# Reading a minibinder interface on an N-acetyltransferase

The target was an N-acetyltransferase from Bacteroidota, possibly a single domain of a larger protein, and the binder was a 76-residue minibinder.

Target sequence: MIRIAVQDDYSHLIDIWLEASIKAHHFIDSSFWINSAQKMKDIYLPSSKTWILEDESNSIKGFVSVVDDHIAALFISPAHQAEGYGSALLQFIKTKCDQLSLNVYALNEQAIHFYQKHGFRIIEEMLDENTGATDCRMEWKQKYI

Starting binder: QPMTKAEVLDEVEDLLAQMIALSQAGKTDSPEFKALREQLRRIASEHGFEEYFTQGDGDEELRAFIIRIWQEYFKQ

Computed backbone of the complex, before any changes:
Amino acid sequence: MIRIAVQDDYSHLIDIWLEASIKAHHFIDSSFWINSAQKMKDIYLPSSKTWILEDESNSIKGFVSVVDDHIAALFISPAHQAEGYGSALLQFIKTKCDQLSLNVYALNEQAIHFYQKHGFRIIEEMLDENTGATDCRMEWKQKYI
Amino acid sequence: QPMTKAEVLDEVEDLLAQMIALSQAGKTDSPEFKALREQLRRIASEHGFEEYFTQGDGDEELRAFIIRIWQEYFKQ
């Protein structure tokens, strides 16, 4: 049950984004994510195309935000991770794009393994000057040609 | 005293929020919007973000800049 996000959803999406980001990024002070939450809601989310995954009770389990062929965000509520929701959202986005890219911190090993399982490859590693951490650019391409 | 990267990001985001408000009001051709865009361009040039600007206009350029900041500062 995947639908396009509307403005009334953004507060809930930010709660998911914040909780998941803090959990996944122990190497970054949680205040970074907390201080960015309002800006993610007001500046960044409205600039993307966002799809929501809901269960049968209309409970939001996760979302994916895409800009052109770039996955800017893919987050599942921490309480519902490892239940196939991330795979469902990613498979949905793959039906809409011939290739996809994303950026992920190298220390977010769970996310890297998730994307590699789904046919993404690391194509570049870079020093993130803002955090001092290494990040990775990952890509996937459709194989029908 | 040079600004920290966090201070630069905060200032950029403050300008972006003001420009978004004007864009939502249909005022991307206004003198106020153009003044904010020039401030953003100046900060971007001073701090290595000038390449985030595209050759689009008003709303298209603003959106492209926001997306480049998102990709640079908010990774998965």

The target's site included a largely hydrophobic helical surface around Phe32, Met40, Ile43 and Tyr44, strand residues such as Val67, Asn103 and Tyr105, and the acidic Asp128, Glu129 and Asp135. The binder met it with helix 1, helix 3 and its C-terminal tail.

All structures and effects on binding were computed, not measured, with each outcome reflecting how a modelled interface was judged. Every round substituted binder residues in the running best.

## 1. Lys5Gln, Glu13Gln, Ile66Leu and Ile67Val

In helix 1, Lys5 formed a salt bridge with target Glu129, while Glu13 paired with target Lys39, hydrogen-bonded to Tyr44 and rested against Ile43. In helix 3, Ile66 touched the target's Ile43 and Tyr44, and Ile67 its Val67.

The combination scored below the starting design. Both salt bridges disappeared, although Gln13 hydrogen-bonded to target Lys39 and Tyr44. Leu66 moved to target Ser47, and Val67 kept its predecessor's contact. Lost charge pairing or poorer packing could have been responsible.

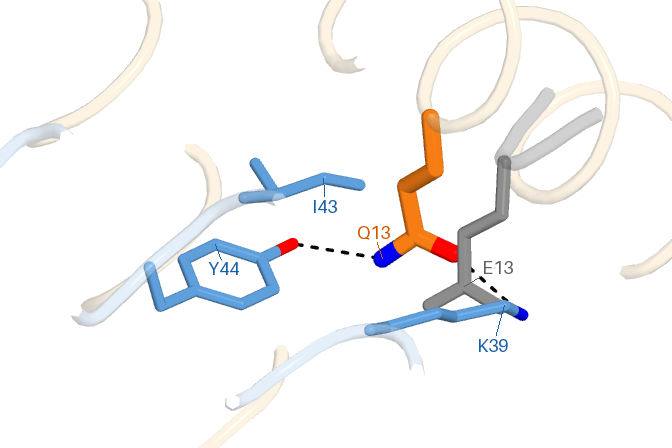
Glu13Gln beside target Lys39, Ile43 and Tyr44, with the old side chain gray, the new one orange and target residues blue. Throughout, dashed lines are the polar contacts of just the one model drawn; a bond that most other predictions lack is treated as absent in the text.

## 2. Leu9Arg, Asp10Asn, Ile20Val and Ile69Glu

Leu9 grazed target Tyr44, Asp10 paired with target Lys39, and Ile20 lay against target Ile43, all from helix 1. Ile69, in helix 3, contacted target Tyr44.

The set was predicted to be tolerated, with no clear gain, and was not kept. Arg9 only brushed the target and Asn10 had no lasting partner. Val20 reached target Ile43 and Pro46, and Glu69 stayed against Tyr44. Retained packing may have cushioned the changes.

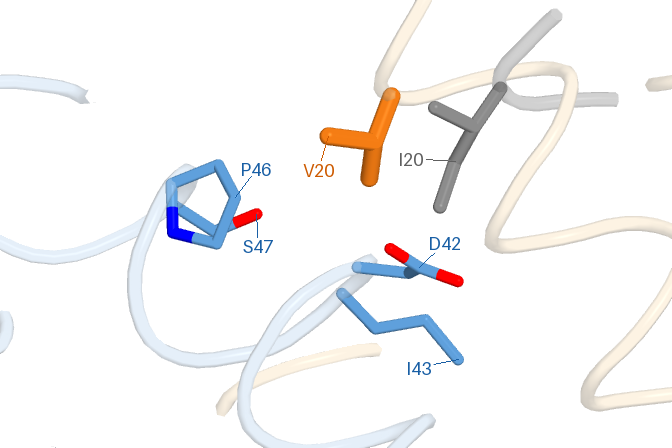
Ile20Val with target Asp42, Ile43, Pro46 and Ser47.

## 3. Asp10Gly

This substitution removed the helix 1 side chain that formed a salt bridge with target Lys39.

It was predicted to be harmless, and the running best stood. Gly10 made no consistent contact, so the bridge seemed dispensable, perhaps because binder Glu13 also paired with that lysine.

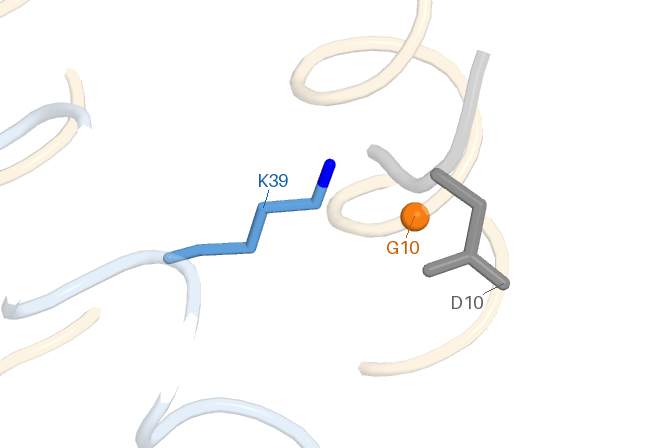
Asp10Gly near target Lys39.

## 4. Lys75Val

In the tail, Lys75 lay against target Asn103 and Tyr105 and formed salt bridges with Asp128 and Asp135.

Valine was expected to reduce affinity sharply, and no reliable binding arrangement emerged. Short and uncharged, it presumably could neither reach nor complement the aspartates.

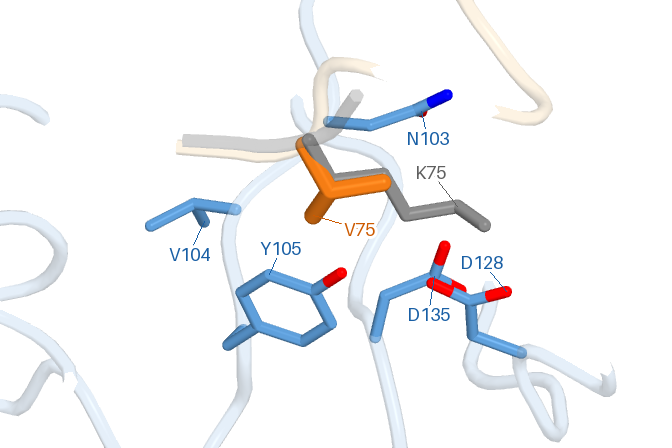
Lys75Val with target Asn103, Val104, Tyr105, Asp128 and Asp135.

## 5. Gln76Arg

The terminal Gln76 nestled against target Ala73, Val104 and Tyr115, hydrogen-bonding to Tyr115 and the Ile71 backbone. Its own backbone bonded to target His25, Asn103 and Tyr105.

Arginine was predicted to be severely damaging, and the binder could not be placed with confidence. A longer, charged side chain probably fitted poorly where a neutral amide had both donated and accepted hydrogen bonds.

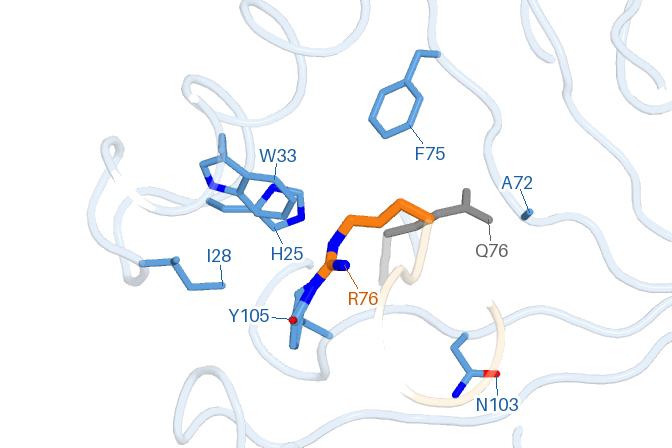
Gln76Arg among target His25, Ile28, Trp33, Ala72, Phe75, Asn103 and Tyr105.

## 6. Lys5Arg

Lys5, early in helix 1, was paired with target Glu129.

The arginine variant scored level with the running best and was set aside. Arg5 instead leaned on target Asn130 and hydrogen-bonded to it, apparently exchanging one polar contact for another of similar value.

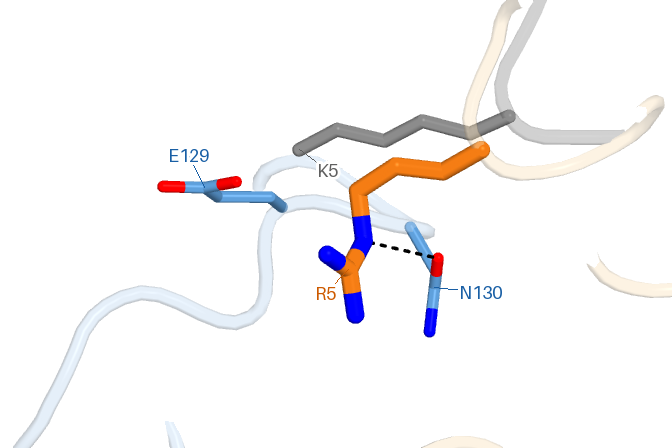
Lys5Arg beside target Glu129 and Asn130.

## 7. Phe74Tyr

Phe74, at the start of the tail, sat against target Phe32, Ser36, Met40 and Tyr44.

Tyrosine was predicted to be advantageous and entered the running best. It preserved those contacts and added a hydrogen bond to target Ser36, while binder Arg63 gained a salt bridge with target Asp68. The hydroxyl likely helped by satisfying a polar group within a hydrophobic pocket.

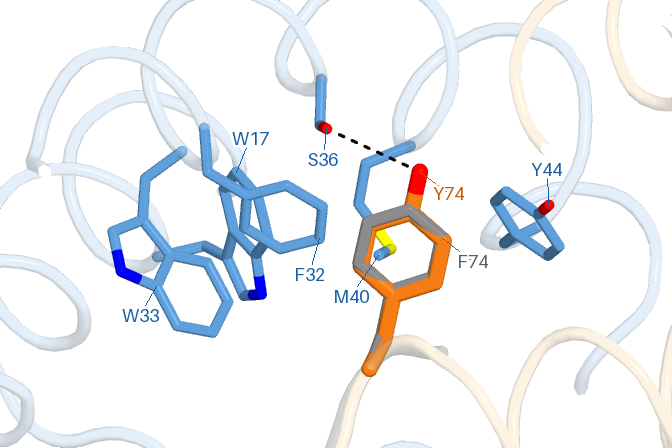
Phe74Tyr with target Trp17, Phe32, Trp33, Ser36, Met40 and Tyr44.

## 8. Gln76Tyr

Here an aromatic ring replaced the terminal amide that hydrogen-bonded to target Tyr115 and the Ile71 backbone.

The variant scored far below the running best. Tyr76 kept the main-chain bonds and added packing against target Leu74 and Phe75, but lost the bonds to Ile71 and Tyr115. Together with the arginine result, this suggested that glutamine's size and polar pattern mattered more than extra bulk.

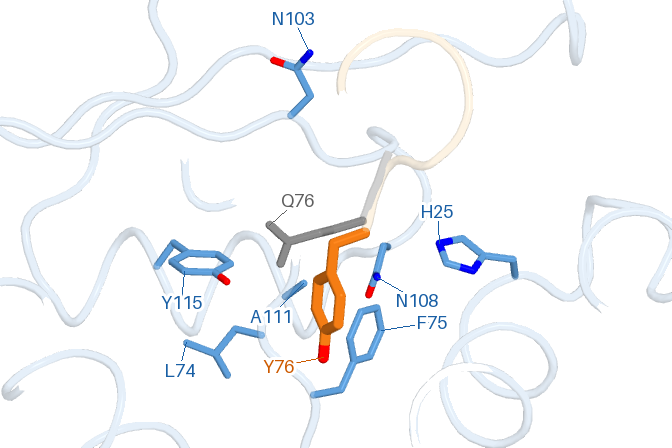
Gln76Tyr among target His25, Leu74, Phe75, Asn103, Asn108, Ala111 and Tyr115.

## 9. Tyr74Ala

Tyr74 occupied the space between target Phe32, Met40 and Tyr44 and hydrogen-bonded to Ser36.

Trimming it to alanine was predicted to be very harmful, leaving no dependable model of the complex. A methyl group would leave most of this pocket empty, so the ring probably served as an anchor.

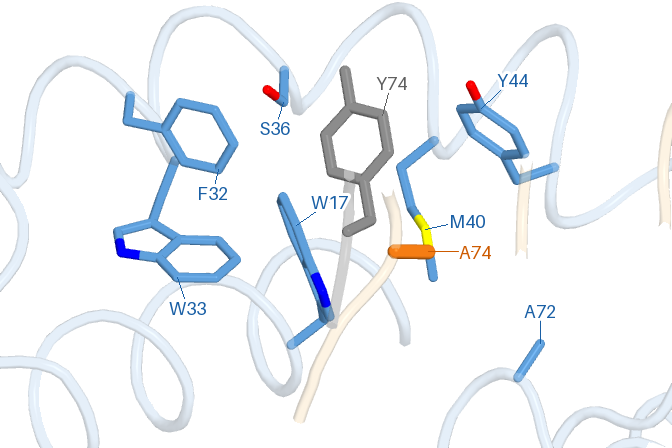
Tyr74Ala with target Trp17, Phe32, Trp33, Ser36, Met40, Tyr44 and Ala72.

## 10. Asp10Asn, Glu13Leu, Ile66Leu and Lys75Gln

Asp10 and Glu13 both paired with target Lys39, and Glu13 also hydrogen-bonded to Tyr44. Ile66 touched target Ile43 and Tyr44, and Lys75 bridged to target Asp135.

Together the substitutions were expected to reduce affinity greatly, and the binder's position became uncertain. Losing the charge at position 75 was a plausible cause, given round 4, but the other changes could also have contributed.

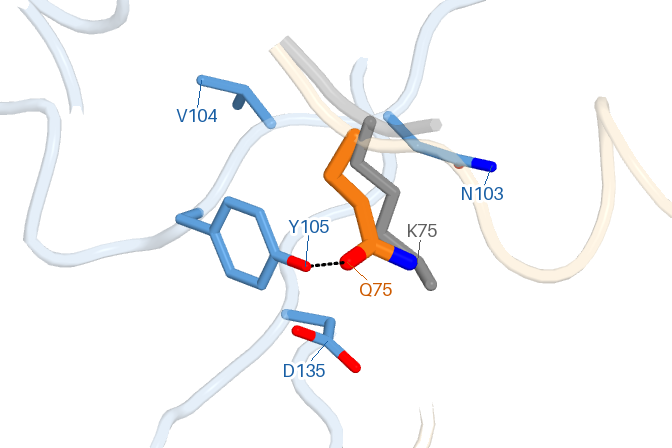
Lys75Gln with target Asn103, Val104, Tyr105 and Asp135.

## 11. Ile66Phe

Ile66 projected from helix 3 onto target Ile43 and Tyr44.

Phenylalanine scored far below isoleucine. The ring contacted target Tyr44, Ser47 and Val67 but no longer Ile43. It was probably too bulky for the original niche, and its new contacts did not appear to compensate.

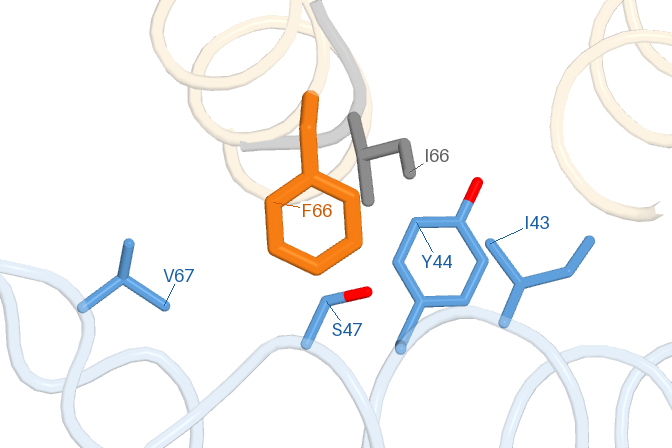
Ile66Phe with target Ile43, Tyr44, Ser47 and Val67.

## 12. Ile67Ala

The neighbouring Ile67 rested on Val67 in a target strand.

Alanine was predicted to be helpful and was carried forward. It still touched that valine, and binder Glu72 no longer sat close to the like-charged target Asp128. A small, helix-favoring residue may have let helix 3 settle more comfortably, though the contacts did not establish this.

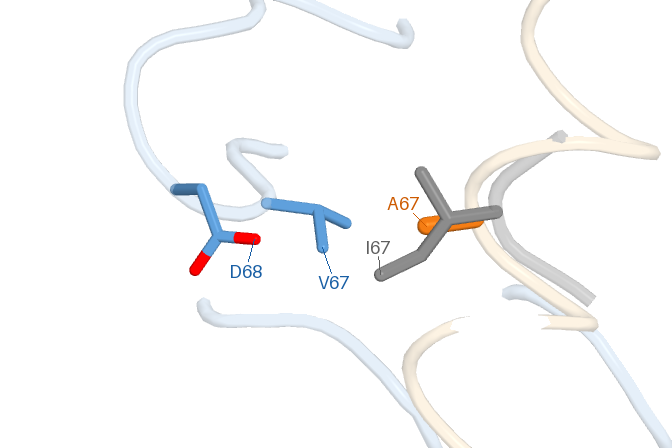
Ile67Ala beside target Val67 and Asp68.

## 13. Ile66Leu

In the updated running best, Ile66 contacted target Ile43, Tyr44 and Ser47.

Its isomer leucine was predicted to be damaging. Leu66 retained target Tyr44 and Ser47, but both it and binder Leu16 lost touch with target Ile43. Since the size was unchanged, shape seemed to matter: isoleucine branches at the beta carbon, closer to the backbone.

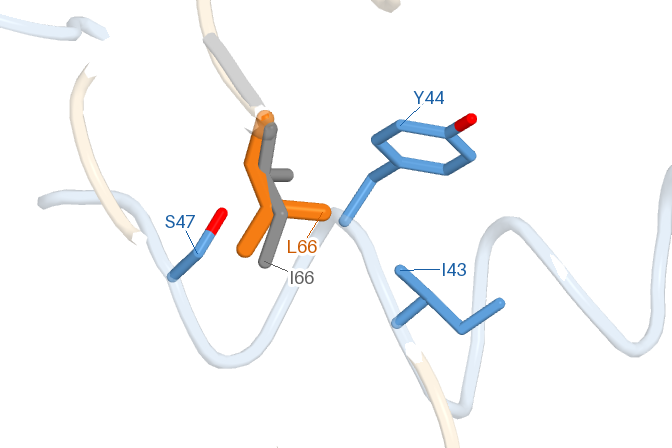
Ile66Leu with target Ile43, Tyr44 and Ser47.

## 14. Tyr73Phe

Tyr73, at the end of helix 3, leaned against the target's loop residue Asn130.

Removing its hydroxyl was predicted to be tolerated, and the running best was unchanged. Phe73 only skimmed target Phe32 and Tyr105, suggesting that the original contact had contributed little.

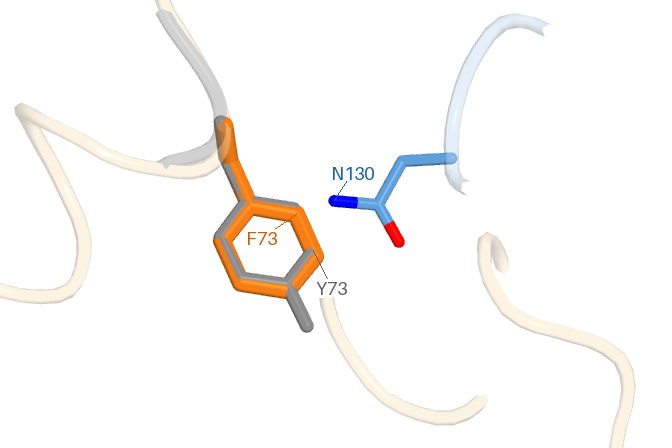
Tyr73Phe near target Asn130.

## 15. Ala6Met, Asp10Asn, Ile20Val and Ile66Thr

Ala6 scarcely reached target Asn130, and Asp10 by now had no regular partner. Ile20 touched target Ile43, while Ile66 touched target Ile43, Tyr44 and Ser47.

This combination was expected to enhance affinity, and all four substitutions joined the running best. Met6 reached target Phe32, Asn10 remained unengaged, and Val20 and Thr66 preserved their predecessors' contacts. The methionine's hydrophobic contact may have helped, as may threonine's compact, beta-branched shape, but neither was tested alone.

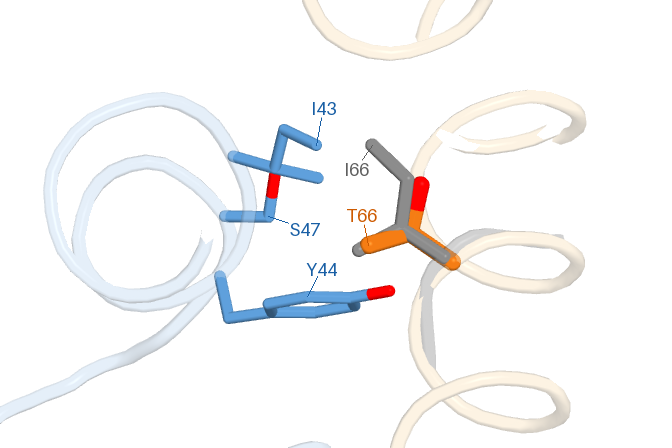
Ile66Thr with target Ile43, Tyr44 and Ser47.

## 16. Leu16Ala, Gln24Met, Arg63Asp and Tyr73Gln

In helix 1, Leu16 covered target Ile43 and Gln24 brushed target Pro46. In helix 3, Arg63 paired with target Asp68 and Tyr73 touched target Asn130.

The variant scored well below the running best, by a large margin. Met24 packed against target Gln7 and Pro46, and Gln73 hydrogen-bonded to target Asn130. However, Ala16 hardly reached target Ile43, Asp63 lost the salt bridge, and binder Met6 left target Phe32. Thinner packing and the charge reversal may have outweighed the gains.

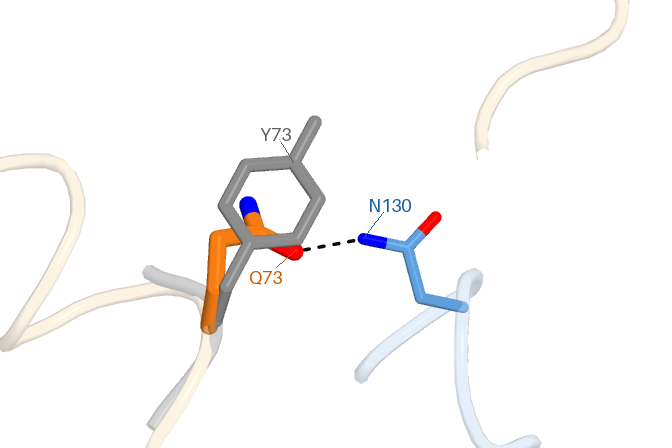
Tyr73Gln beside target Asn130.

## 17. Tyr74Lys

Lysine replaced the ring that contacted target Phe32, Met40 and Tyr44 and hydrogen-bonded to Ser36.

The substitution was predicted to be harmful. Of those partners, Lys74 retained only Tyr44, and binder Val20 lost target Ile43. Lysine's long chain may have supplied some packing that alanine could not, but it seemed a poor substitute for a broad, uncharged ring.

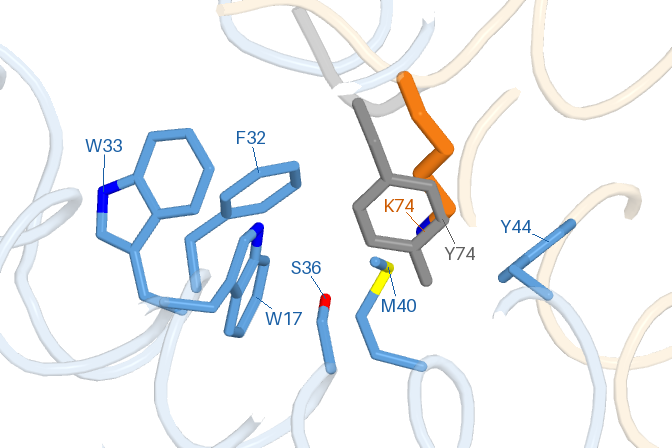
Tyr74Lys with target Trp17, Phe32, Trp33, Ser36, Met40 and Tyr44.

## 18. Glu13Val, Ala17Trp, Tyr74Val and Lys75Ile

Glu13 hydrogen-bonded to target Tyr44, and Ala17 touched target Ile43. Tyr74 filled the pocket beside target Met40, while Lys75 bridged to target Asp128 and Asp135.

The set was predicted to be strongly damaging, and the binder shifted on the target. Val13 touched only target Lys39, Trp17 lay on target Asp42 and Ile43, and Val74 moved to the target's Trp17 and Trp33. Ile75 kept its packing without the salt bridges. Altering both tail anchors was a likely cause, although the effects could not be separated.

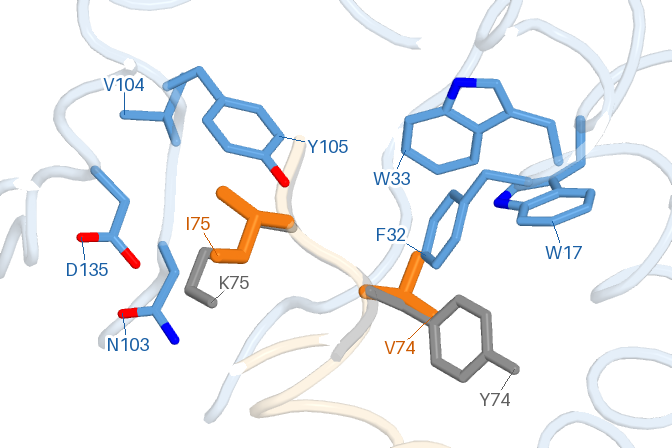
Lys75Ile and Tyr74Val with target Trp17, Phe32, Trp33, Asn103, Val104, Tyr105 and Asp135.

## What this target wants from a binder

The best design overall came from round 15 and carried Ala6Met, Asp10Asn, Ile20Val, Ile66Thr, Ile67Ala and Phe74Tyr. It scored far above the start, with a confidently predicted interface.

Final binder: QPMTKMEVLNEVEDLLAQMVALSQAGKTDSPEFKALREQLRRIASEHGFEEYFTQGDGDEELRAFTARIWQEYYKQ

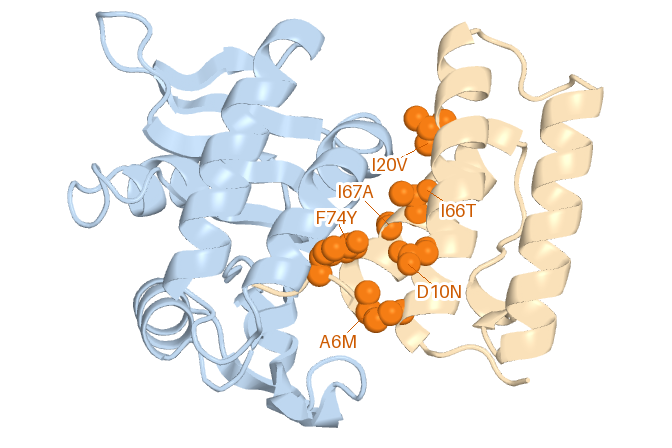
The final complex, with the target pale blue, the binder pale orange and side chains that differ from the start as orange spheres.

The predictions favored three tail anchors. Binder position 74 needed an aromatic ring, preferably tyrosine for its bond to target Ser36. Position 75 favored lysine, facing target Asp128 and Asp135, and position 76 favored glutamine, bonding to target Tyr115 and the Ile71 backbone.

In helix 3, the predictions favored alanine at 67 and a beta-branched isoleucine or threonine at 66. Trp70 packed extensively against target Met40, Tyr44 and nearby strands, but was never varied. Binder Glu13, Leu16 and Arg63 appeared worth retaining, and Met6 worth including, on evidence from combined substitutions only. Positions 5, 10 and 73 accepted the single changes tried.

The choices to avoid, according to these predictions, were leucine or phenylalanine at binder position 66, a nonaromatic residue at 74, loss of the positive charge at 75, and a bulkier side chain at 76.